A tryptophan set among the nonpolar side chains of a β-sheet marks this site on a SnoaL-like domain-containing protein from Clostridium. A helical minibinder lies across it.

Target: MKEREEVIKEYFNSWVIRDESVLEKVFEEDIMYIECYGPAYKGIGQVKKWVTEWYKHGRVIVWNINEFVHNERYSICDWYFECEYDGKLDGFNGVSWIEFSERNKIIKLREYQSKVPNYFPYDTK

Starting binder: GESERKRRIREERRQVQIRIEDVREALRFVEEQEEEAIRSGEATPPELRAYDRIKRQLRYILDDLLAEDRRLEAELQ

Co-folded model of the target and the binder:
């Protein structure tokens, strides 16, 4: 499980340092990446295209992982993400649900995000 | 006009409901992994805290989506 934690950390850090060569190291060629806002990317070619286009608009300031949980096939982690995009700062919490191949490469990744700051929708005021 | 507006709201609401089910699936998965870890005797205190934190984050996400669904429902009135 520590090896899988390092794979995930390398992927997250690749955004911070803008090292696209990491993607081929950590993802299976037929990766399925489901972004929290709905877009999905099928195959490493589409993921690379997405990353390239994203960097035309922004830079990642931090992507900090808080906790991991694992089983034989999956890892889930929660994190904090902050970026500048089209000149505007943005930040949110999120969760990634990650499936690994037998070669310990990421074959499926699903993202979920939560607004920052959190709010209590059922508190009355 | 108004029929087009309601159609957009219904479509947006469908997308929110899909994401609600995705988050519920993720939450069920984490709960099942936690139960198995406890049953097998492999759960350590740090691991139990990690499960609790991740479940809490997923619940925040779910609450945001449920609030959005209610807001969209009210706009159809």
């Amino acid at each position: 499980m520590k090896e899988r934690e390092e794979v995930i950390k390398e992927y997250f850090n690749s955004w911070v340092i803008r090292d696209e060569s990491v993607l081929e190291k950590v993802f299976e060629e037929d990766i399925m990446y489901i972004e929290c806002y709905g877009p999905a990317y099928k195959g490493i070619g589409q993921v690379k295209k997405w990353v390239t286009e994203w960097y035309k608009h922004g830079r990642v300031i931090v992507w900090n992982i808080n906790e991991f949980v694992h089983n034989e096939r999956y890892s889930i982690c929660d994190w904090y993400f902050e970026c500048e995009y089209d000149g505007k700062l943005d930040g949110f919490n999120g969760v990634s649900w990650i499936e690994f191949s037998e070669r310990n490469k990421i074959i499926k990744l699903r993202e979920y995000q939560s607004k920052v700051p959190n709010y209590f929708p059922y508190d009355t005021k | 006009g108004e029929s087009e507006r309601k159609r957009r709201i219904r479509e947006e609401r469908r997308q929110v409901q899909i994401r609600i089910e995705d988050v519920r699936e993720a939450l069920r998965f984490v709960e099942e992994q936690e139960e198995e870890a406890i049953r097998s005797g492999e759960a350590t205190p740090p691991e139990l805290r990690a499960y609790d934190r991740i479940k809490r984050q997923l619940r925040y996400i779910l609450d945001d989506l449920l609030a959005e669904d209610r807001r969209l429902e009210a706009e159809l009135q």

All structures and effects here come from prediction, and real binding may differ. Swaps and bare position numbers belong to the binder; residues such as Trp97 are the target's unless marked otherwise. Each mutant is made from the baseline, the best design so far.

Problem. Valine 23 of the binder touches Tyr112, and its isoleucine 61 touches Val95, Tyr112 and Gln113. Would V23I/I61M mature affinity?

Solution. No, predicted affinity erodes. Position 23 keeps Tyr112, and the methionine adds Gly94 and Ser114. Wider contact need not mean better fit, though neither swap can be blamed individually.

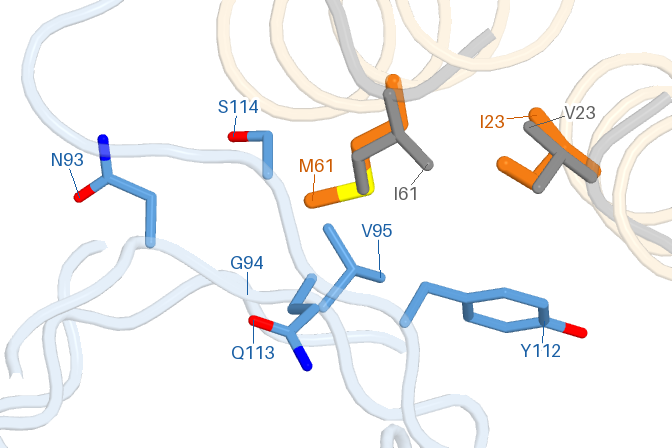
V23I/I61M near Val95, Tyr112 and Gln113, with old side chains gray, new ones orange and target residues blue. Here and below, any dashes link polar atoms that lie close in one sampled model; a bond that most other predictions lack is treated as absent in the text.

Problem. The glutamate at 25 lies against Trp97 and forms a salt bridge with Arg110; the tyrosine at 51 rests on Val69. Would E25T/Y51R help or hurt the interaction?

Solution. Hurt, in the model. Threonine keeps Trp97 but loses the salt bridge, and arginine only grazes Val69. Either loss could explain it.

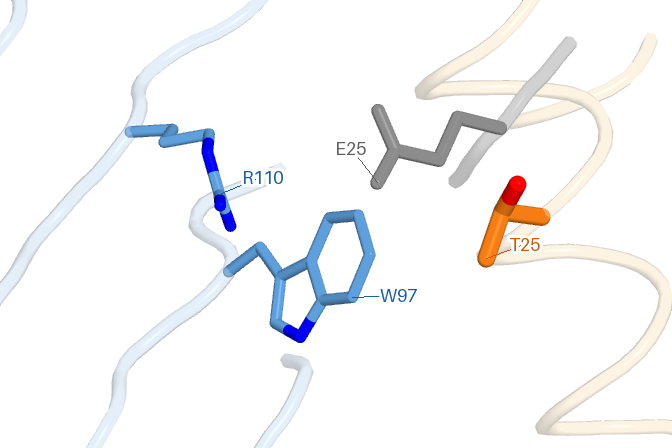
E25T beside Trp97 and Arg110.

Problem. The aspartate at 22 touches Tyr112, while the arginine at 70 has no lasting target contact. Will D22F/R70K engage the target more strongly?

Solution. No, less strongly, by prediction. Phenylalanine still meets Tyr112 and lysine stays unengaged, so the contacts leave the decline unexplained.

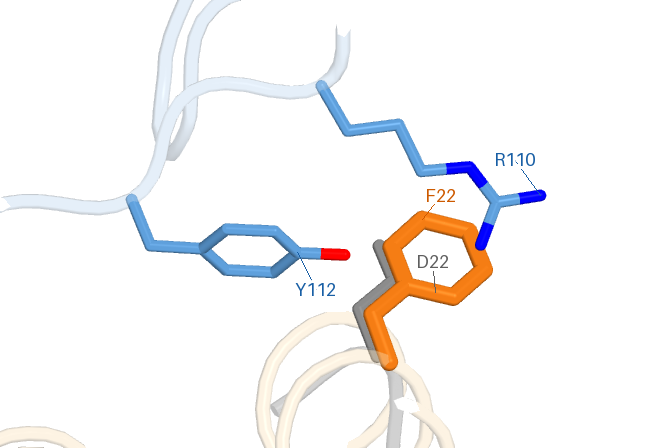
D22F beside Arg110 and Tyr112.

Problem. Would D22S, replacing that same aspartate against Tyr112, outcompete the baseline?

Solution. Plausibly not; they are modelled as evenly matched. Serine hydrogen-bonds to Tyr112, suggesting that the negative charge is dispensable here.

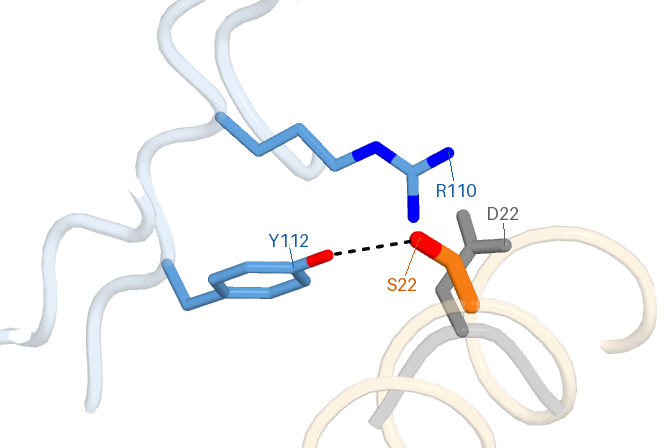
D22S beside Arg110 and Tyr112.

Problem. The alanine at 26, on the first helix, touches Trp97. Does A26L do anything to binding?

Solution. Yes, it strengthens predicted binding and becomes the baseline. Leucine keeps Trp97 and reaches Ile76, probably filling nonpolar space that alanine leaves empty. Elsewhere, binder Asp22 gains a hydrogen bond to Tyr112, and binder Asp64 to the Lys115 backbone.

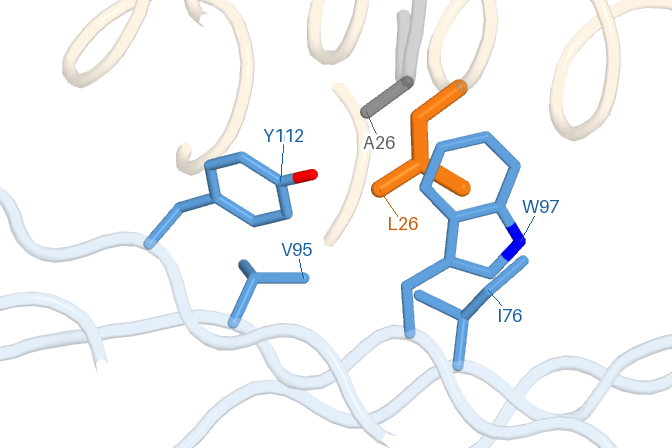
A26L among Ile76, Val95, Trp97 and Tyr112.

Problem. The tyrosine at 60, on the second helix, only brushes Ser114, Asn118, Tyr119 and Phe120. Would Y60H count as affinity maturation?

Solution. No, computed affinity stays flat. Histidine hydrogen-bonds to Asn118, but a bond at the rim may merely replace one with water.

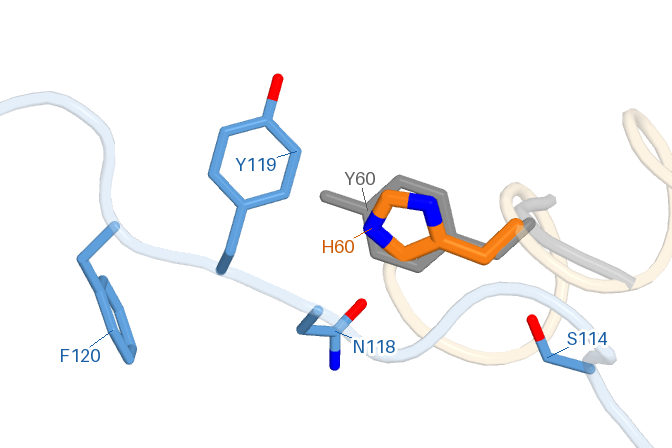
Y60H near Ser114, Asn118, Tyr119 and Phe120.

Problem. The valine at 23 touches Tyr112. The arginine at 53 lies along Asn66, Glu67 and Asp78, forming a salt bridge with the last. Would V23T/R53S help or hurt?

Solution. It is predicted to help, and both swaps enter the baseline. Threonine scarcely reaches Tyr112, while serine hydrogen-bonds to Asn66 and Asp78 and still touches Glu67. Binder Gln57 gains Asn93 and Val95, and binder Asp22 leaves Tyr112. A shorter side chain at 53 may let the helix settle closer, though the swaps share the credit.

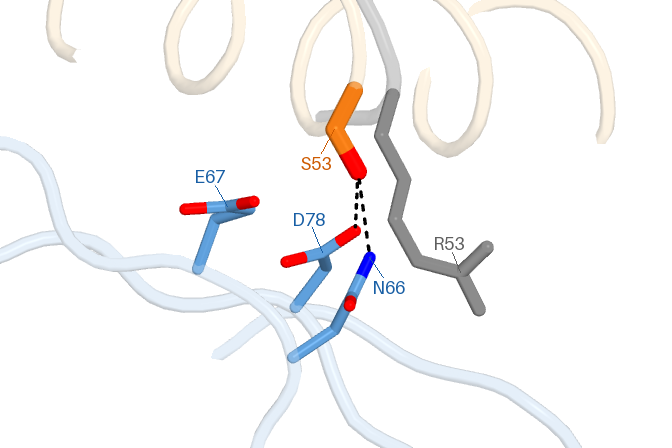
R53S facing Asn66, Glu67 and Asp78.

Problem. The glutamine at 57 contacts Asp78, Asn93 and Val95. Will Q57M make the binder hold more tightly?

Solution. No, about as tightly, the model suggests. Methionine keeps the same neighbours, so length may matter more here than polarity.

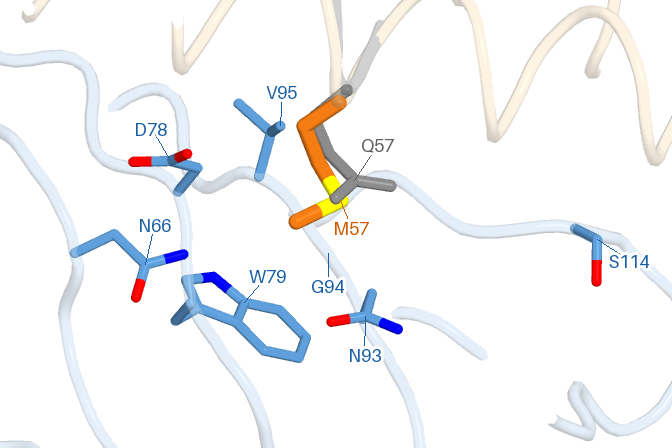
Q57M near Asp78, Asn93 and Val95.

Problem. The isoleucine at 61 now sits against Tyr112 and Gln113. Would the I61E mutant outcompete the baseline?

Solution. No, it is predicted to lose by a wide margin. Glutamate retains only Gln113. It probably forfeits nonpolar contact with the Tyr112 ring while bringing a charge into a partly buried spot.

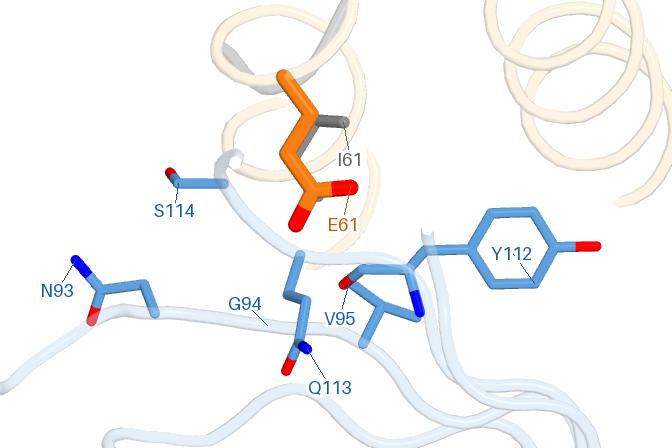
I61E near Val95, Tyr112 and Gln113.

Problem. The arginine at 19 touches Cys36 and hydrogen-bonds to its backbone; the leucine at 58 meets Val95. Does R19K/L58F affect binding?

Solution. Yes, it weakens modelled binding. Lysine loses the hydrogen bond and hardly reaches Cys36. Phenylalanine adds Ile76, but binder Phe29 loses Tyr74, so the new ring may crowd the interface. Either swap could be responsible.

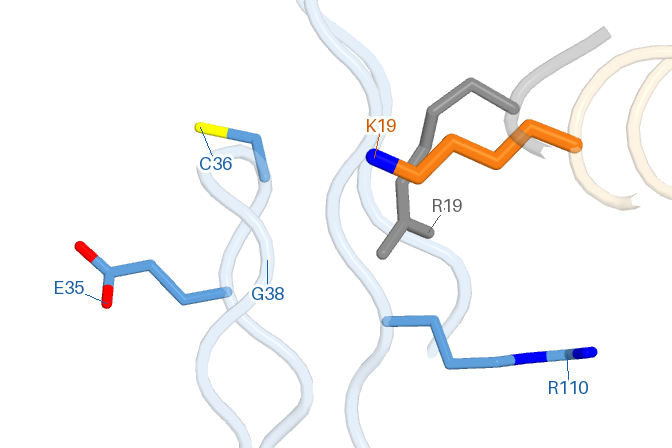
R19K near Glu35, Cys36 and Gly38.

Problem. The isoleucine at 54 covers Val69, Ile76 and Asp78, and the one at 61 meets Tyr112 and Gln113. Is I54K/I61V an affinity-maturing change?

Solution. No, predicted affinity falls sharply, and the model cannot place the binder reliably. Burying lysine against Val69 and Ile76 is a likely cost, though shortening 61 may contribute.

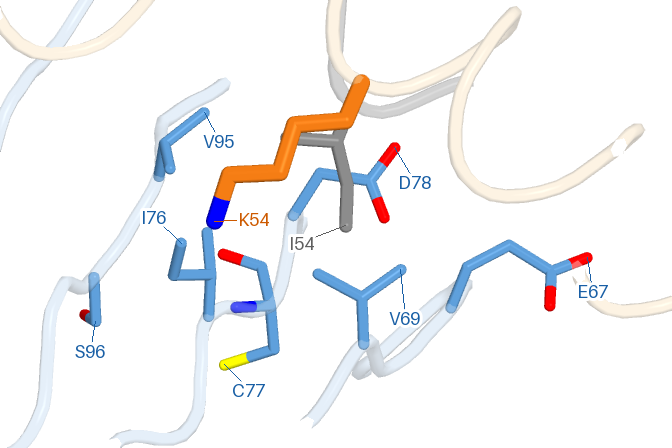
I54K, laid onto the earlier design's pose, near Val69, Ile76 and Asp78.

Problem. The leucine at 26 nestles among Ile76, Trp97 and Tyr112; the serine at 53 hydrogen-bonds to Asn66 and Asp78. Would L26Y/S53G help or hurt?

Solution. Hurt, and badly, in the prediction, with no dependable binding arrangement. Tyrosine may be too bulky for the hollow, while glycine removes the hydrogen-bonding side chain and tends to loosen helices.

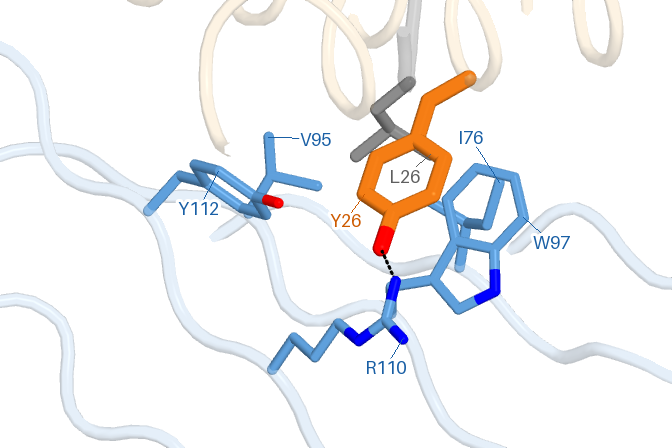
L26Y among Ile76, Trp97 and Tyr112.

Problem. The aspartate at 22 now pairs with Arg110, and the phenylalanine at 29 lies on Tyr74, Ile76 and Trp97. Will D22W/F29Q engage the target more strongly?

Solution. No, about as strongly, as computed. Tryptophan finds Ile34, and glutamine keeps Tyr74 and Trp97. Binder Glu25 takes up Arg110 and binder Val30 covers Ile76, perhaps offsetting the lost contacts.

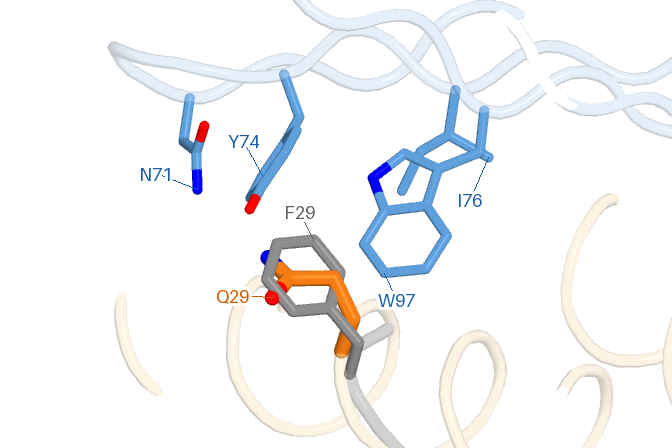
F29Q near Tyr74, Ile76 and Trp97.

Problem. The threonine at 23 skims Tyr112, and the phenylalanine at 29 again covers Tyr74, Ile76 and Trp97. Would T23E/F29S outcompete the baseline?

Solution. No, it is expected to lose heavily, and its placement becomes uncertain. Serine may be too small to cover the aromatic patch, or glutamate may be unwelcome beside Tyr112.

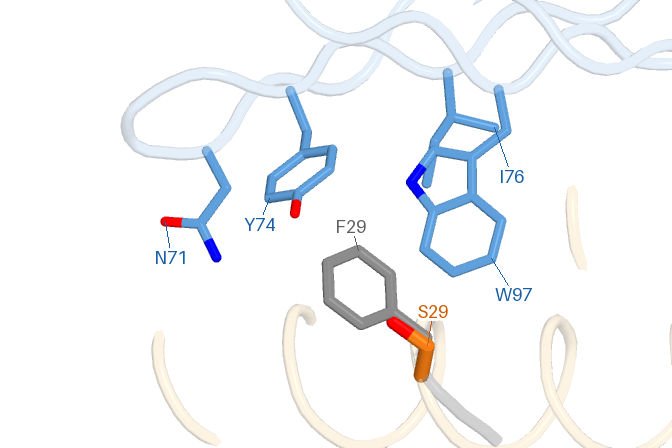
F29S, laid onto the earlier design's pose, near Tyr74, Ile76 and Trp97.

Problem. The glutamine at 33 hydrogen-bonds to Asn71 and the His70 backbone; the serine at 53 bonds to Asn66 and Asp78. Does Q33M/S53H change binding?

Solution. Yes, predicted binding strengthens, and both swaps join the baseline. Methionine spreads across Val69, His70, Asn71 and Ile76, while histidine keeps Glu67 and a hydrogen bond to Asp78. Binder Glu25 engages Trp97 and Arg110, and binder Val30 meets Ile76. Covering nonpolar surface may be worth more than the surrendered hydrogen bonds.

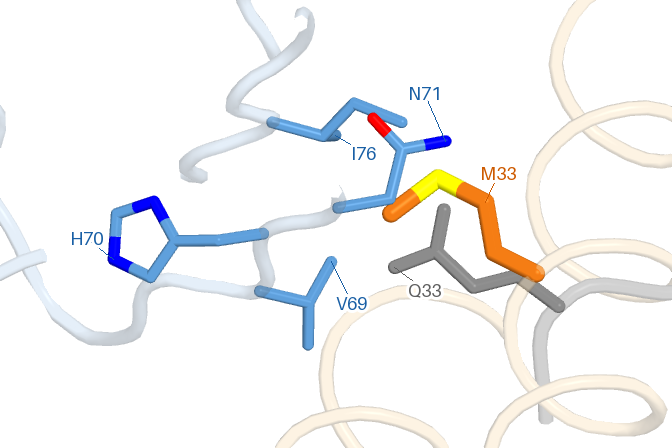
Q33M beside Val69, His70, Asn71 and Ile76.

Problem. The glutamate at 21 makes no persistent target contact, and the histidine at 53 touches Glu67 and bonds to Asp78. Would E21A/H53S mature affinity?

Solution. No, modelled affinity holds level. Alanine stays off the target, and serine restores the bonds to Asn66 and Asp78. With serine and histidine apparently interchangeable, the methionine at 33 probably accounts for the preceding gain.

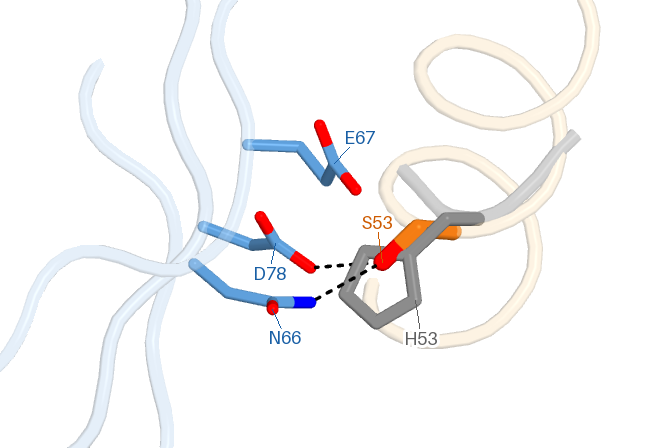
H53S facing Asn66, Glu67 and Asp78.

Problem. The aspartate at 22 pairs with Arg110, and the leucine at 26 contacts Ile76, Trp97 and Tyr112. Would D22E/L26M help or hurt?

Solution. Hurt, according to the model. Glutamate loses the salt bridge and just brushes Tyr112, while methionine adds Val95. Since 22 tolerates other replacements, flexible methionine may fit less well than leucine, but neither swap is isolated.

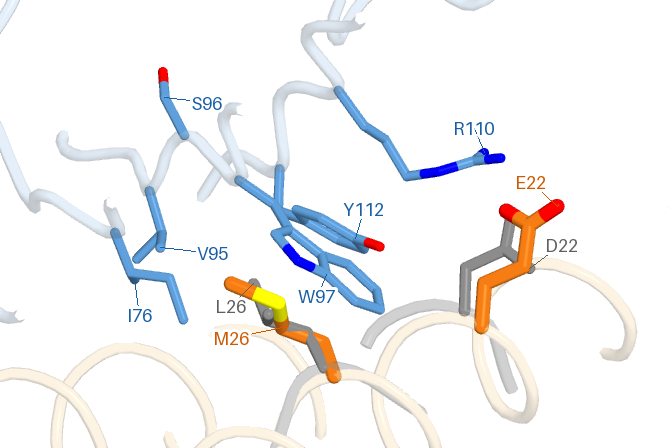
D22E/L26M near Ile76, Trp97, Arg110 and Tyr112.

Problem. The glutamine at 15 has no regular target partner, and the arginine at 19 rests on Tyr37. Will Q15M/R19E tighten the binder's hold?

Solution. No, the predicted hold is about the same. Both new side chains touch Tyr37, and glutamate also meets Cys36. This loop seems to accept either charge and to reward extra contact little.

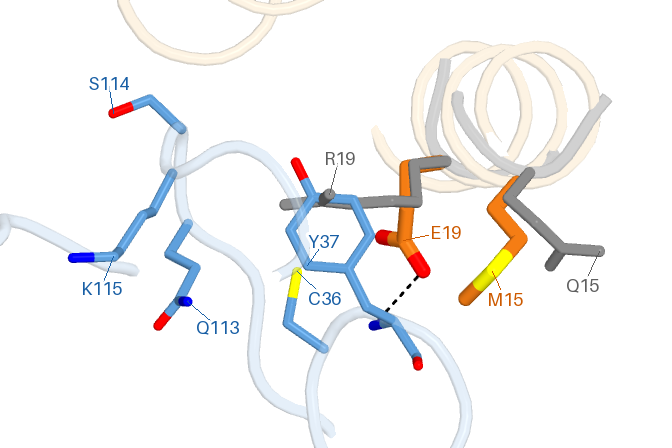
Q15M/R19E beside Cys36 and Tyr37.

Problem. The arginine at 14 makes no sustained target contact; the phenylalanine at 29 covers Tyr74, Ile76 and Trp97. Would R14A/F29V outcompete the baseline?

Solution. Plausibly not; the prediction is a draw. Alanine remains unengaged, valine keeps Tyr74 and Trp97, and binder Met33 extends to Tyr74. A ring at 29 appears optional when neighbours share the surface.

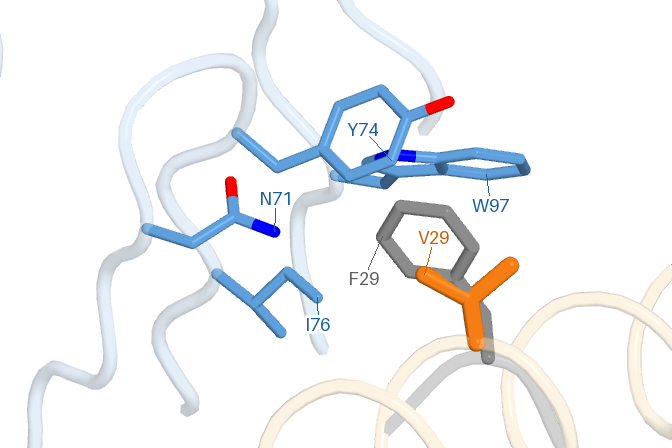
F29V near Tyr74, Ile76 and Trp97.

The best design overall carries V23T/A26L/Q33M/R53H. It has a confidently modelled interface and is predicted to bind far better than the start.

Final binder: GESERKRRIREERRQVQIRIEDTRELLRFVEEMEEEAIRSGEATPPELRAYDHIKRQLRYILDDLLAEDRRLEAELQ

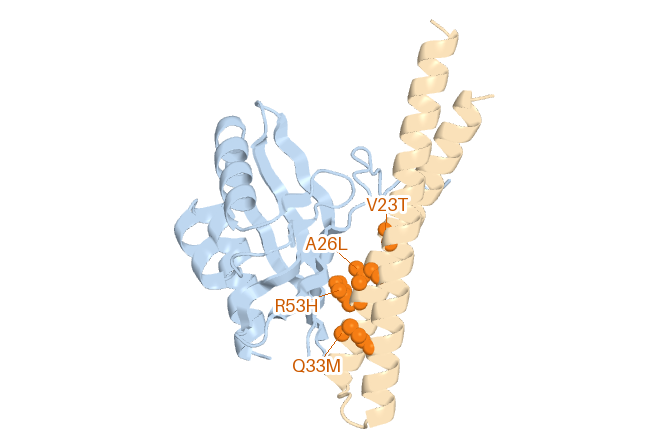
The final complex, with target pale blue, binder pale orange and side chains that differ from the start as orange spheres.

The predictions favor nonpolar side chains of the right size across the target's sheet: leucine at 26 against Ile76, Trp97 and Tyr112, methionine at 33 over Val69 and Ile76, isoleucine at 54 on those same residues, and isoleucine at 61 beside Tyr112. Leucine at 58 completes the surface against Val95. On the polar flanks, they favor serine or histidine at 53, hydrogen-bonding to Asp78, and keeping glutamate at 25 near Arg110. Position 29 accepts phenylalanine, glutamine or valine, and 57 and 60 allow some variation.

The clearest thing to avoid is glutamate at 61. Lysine at 54, tyrosine at 26, glycine at 53, serine at 29, glutamate at 23 and valine at 61 are also suspect, although each appears only in a paired swap. Extra contacts around the rim bring little predicted benefit.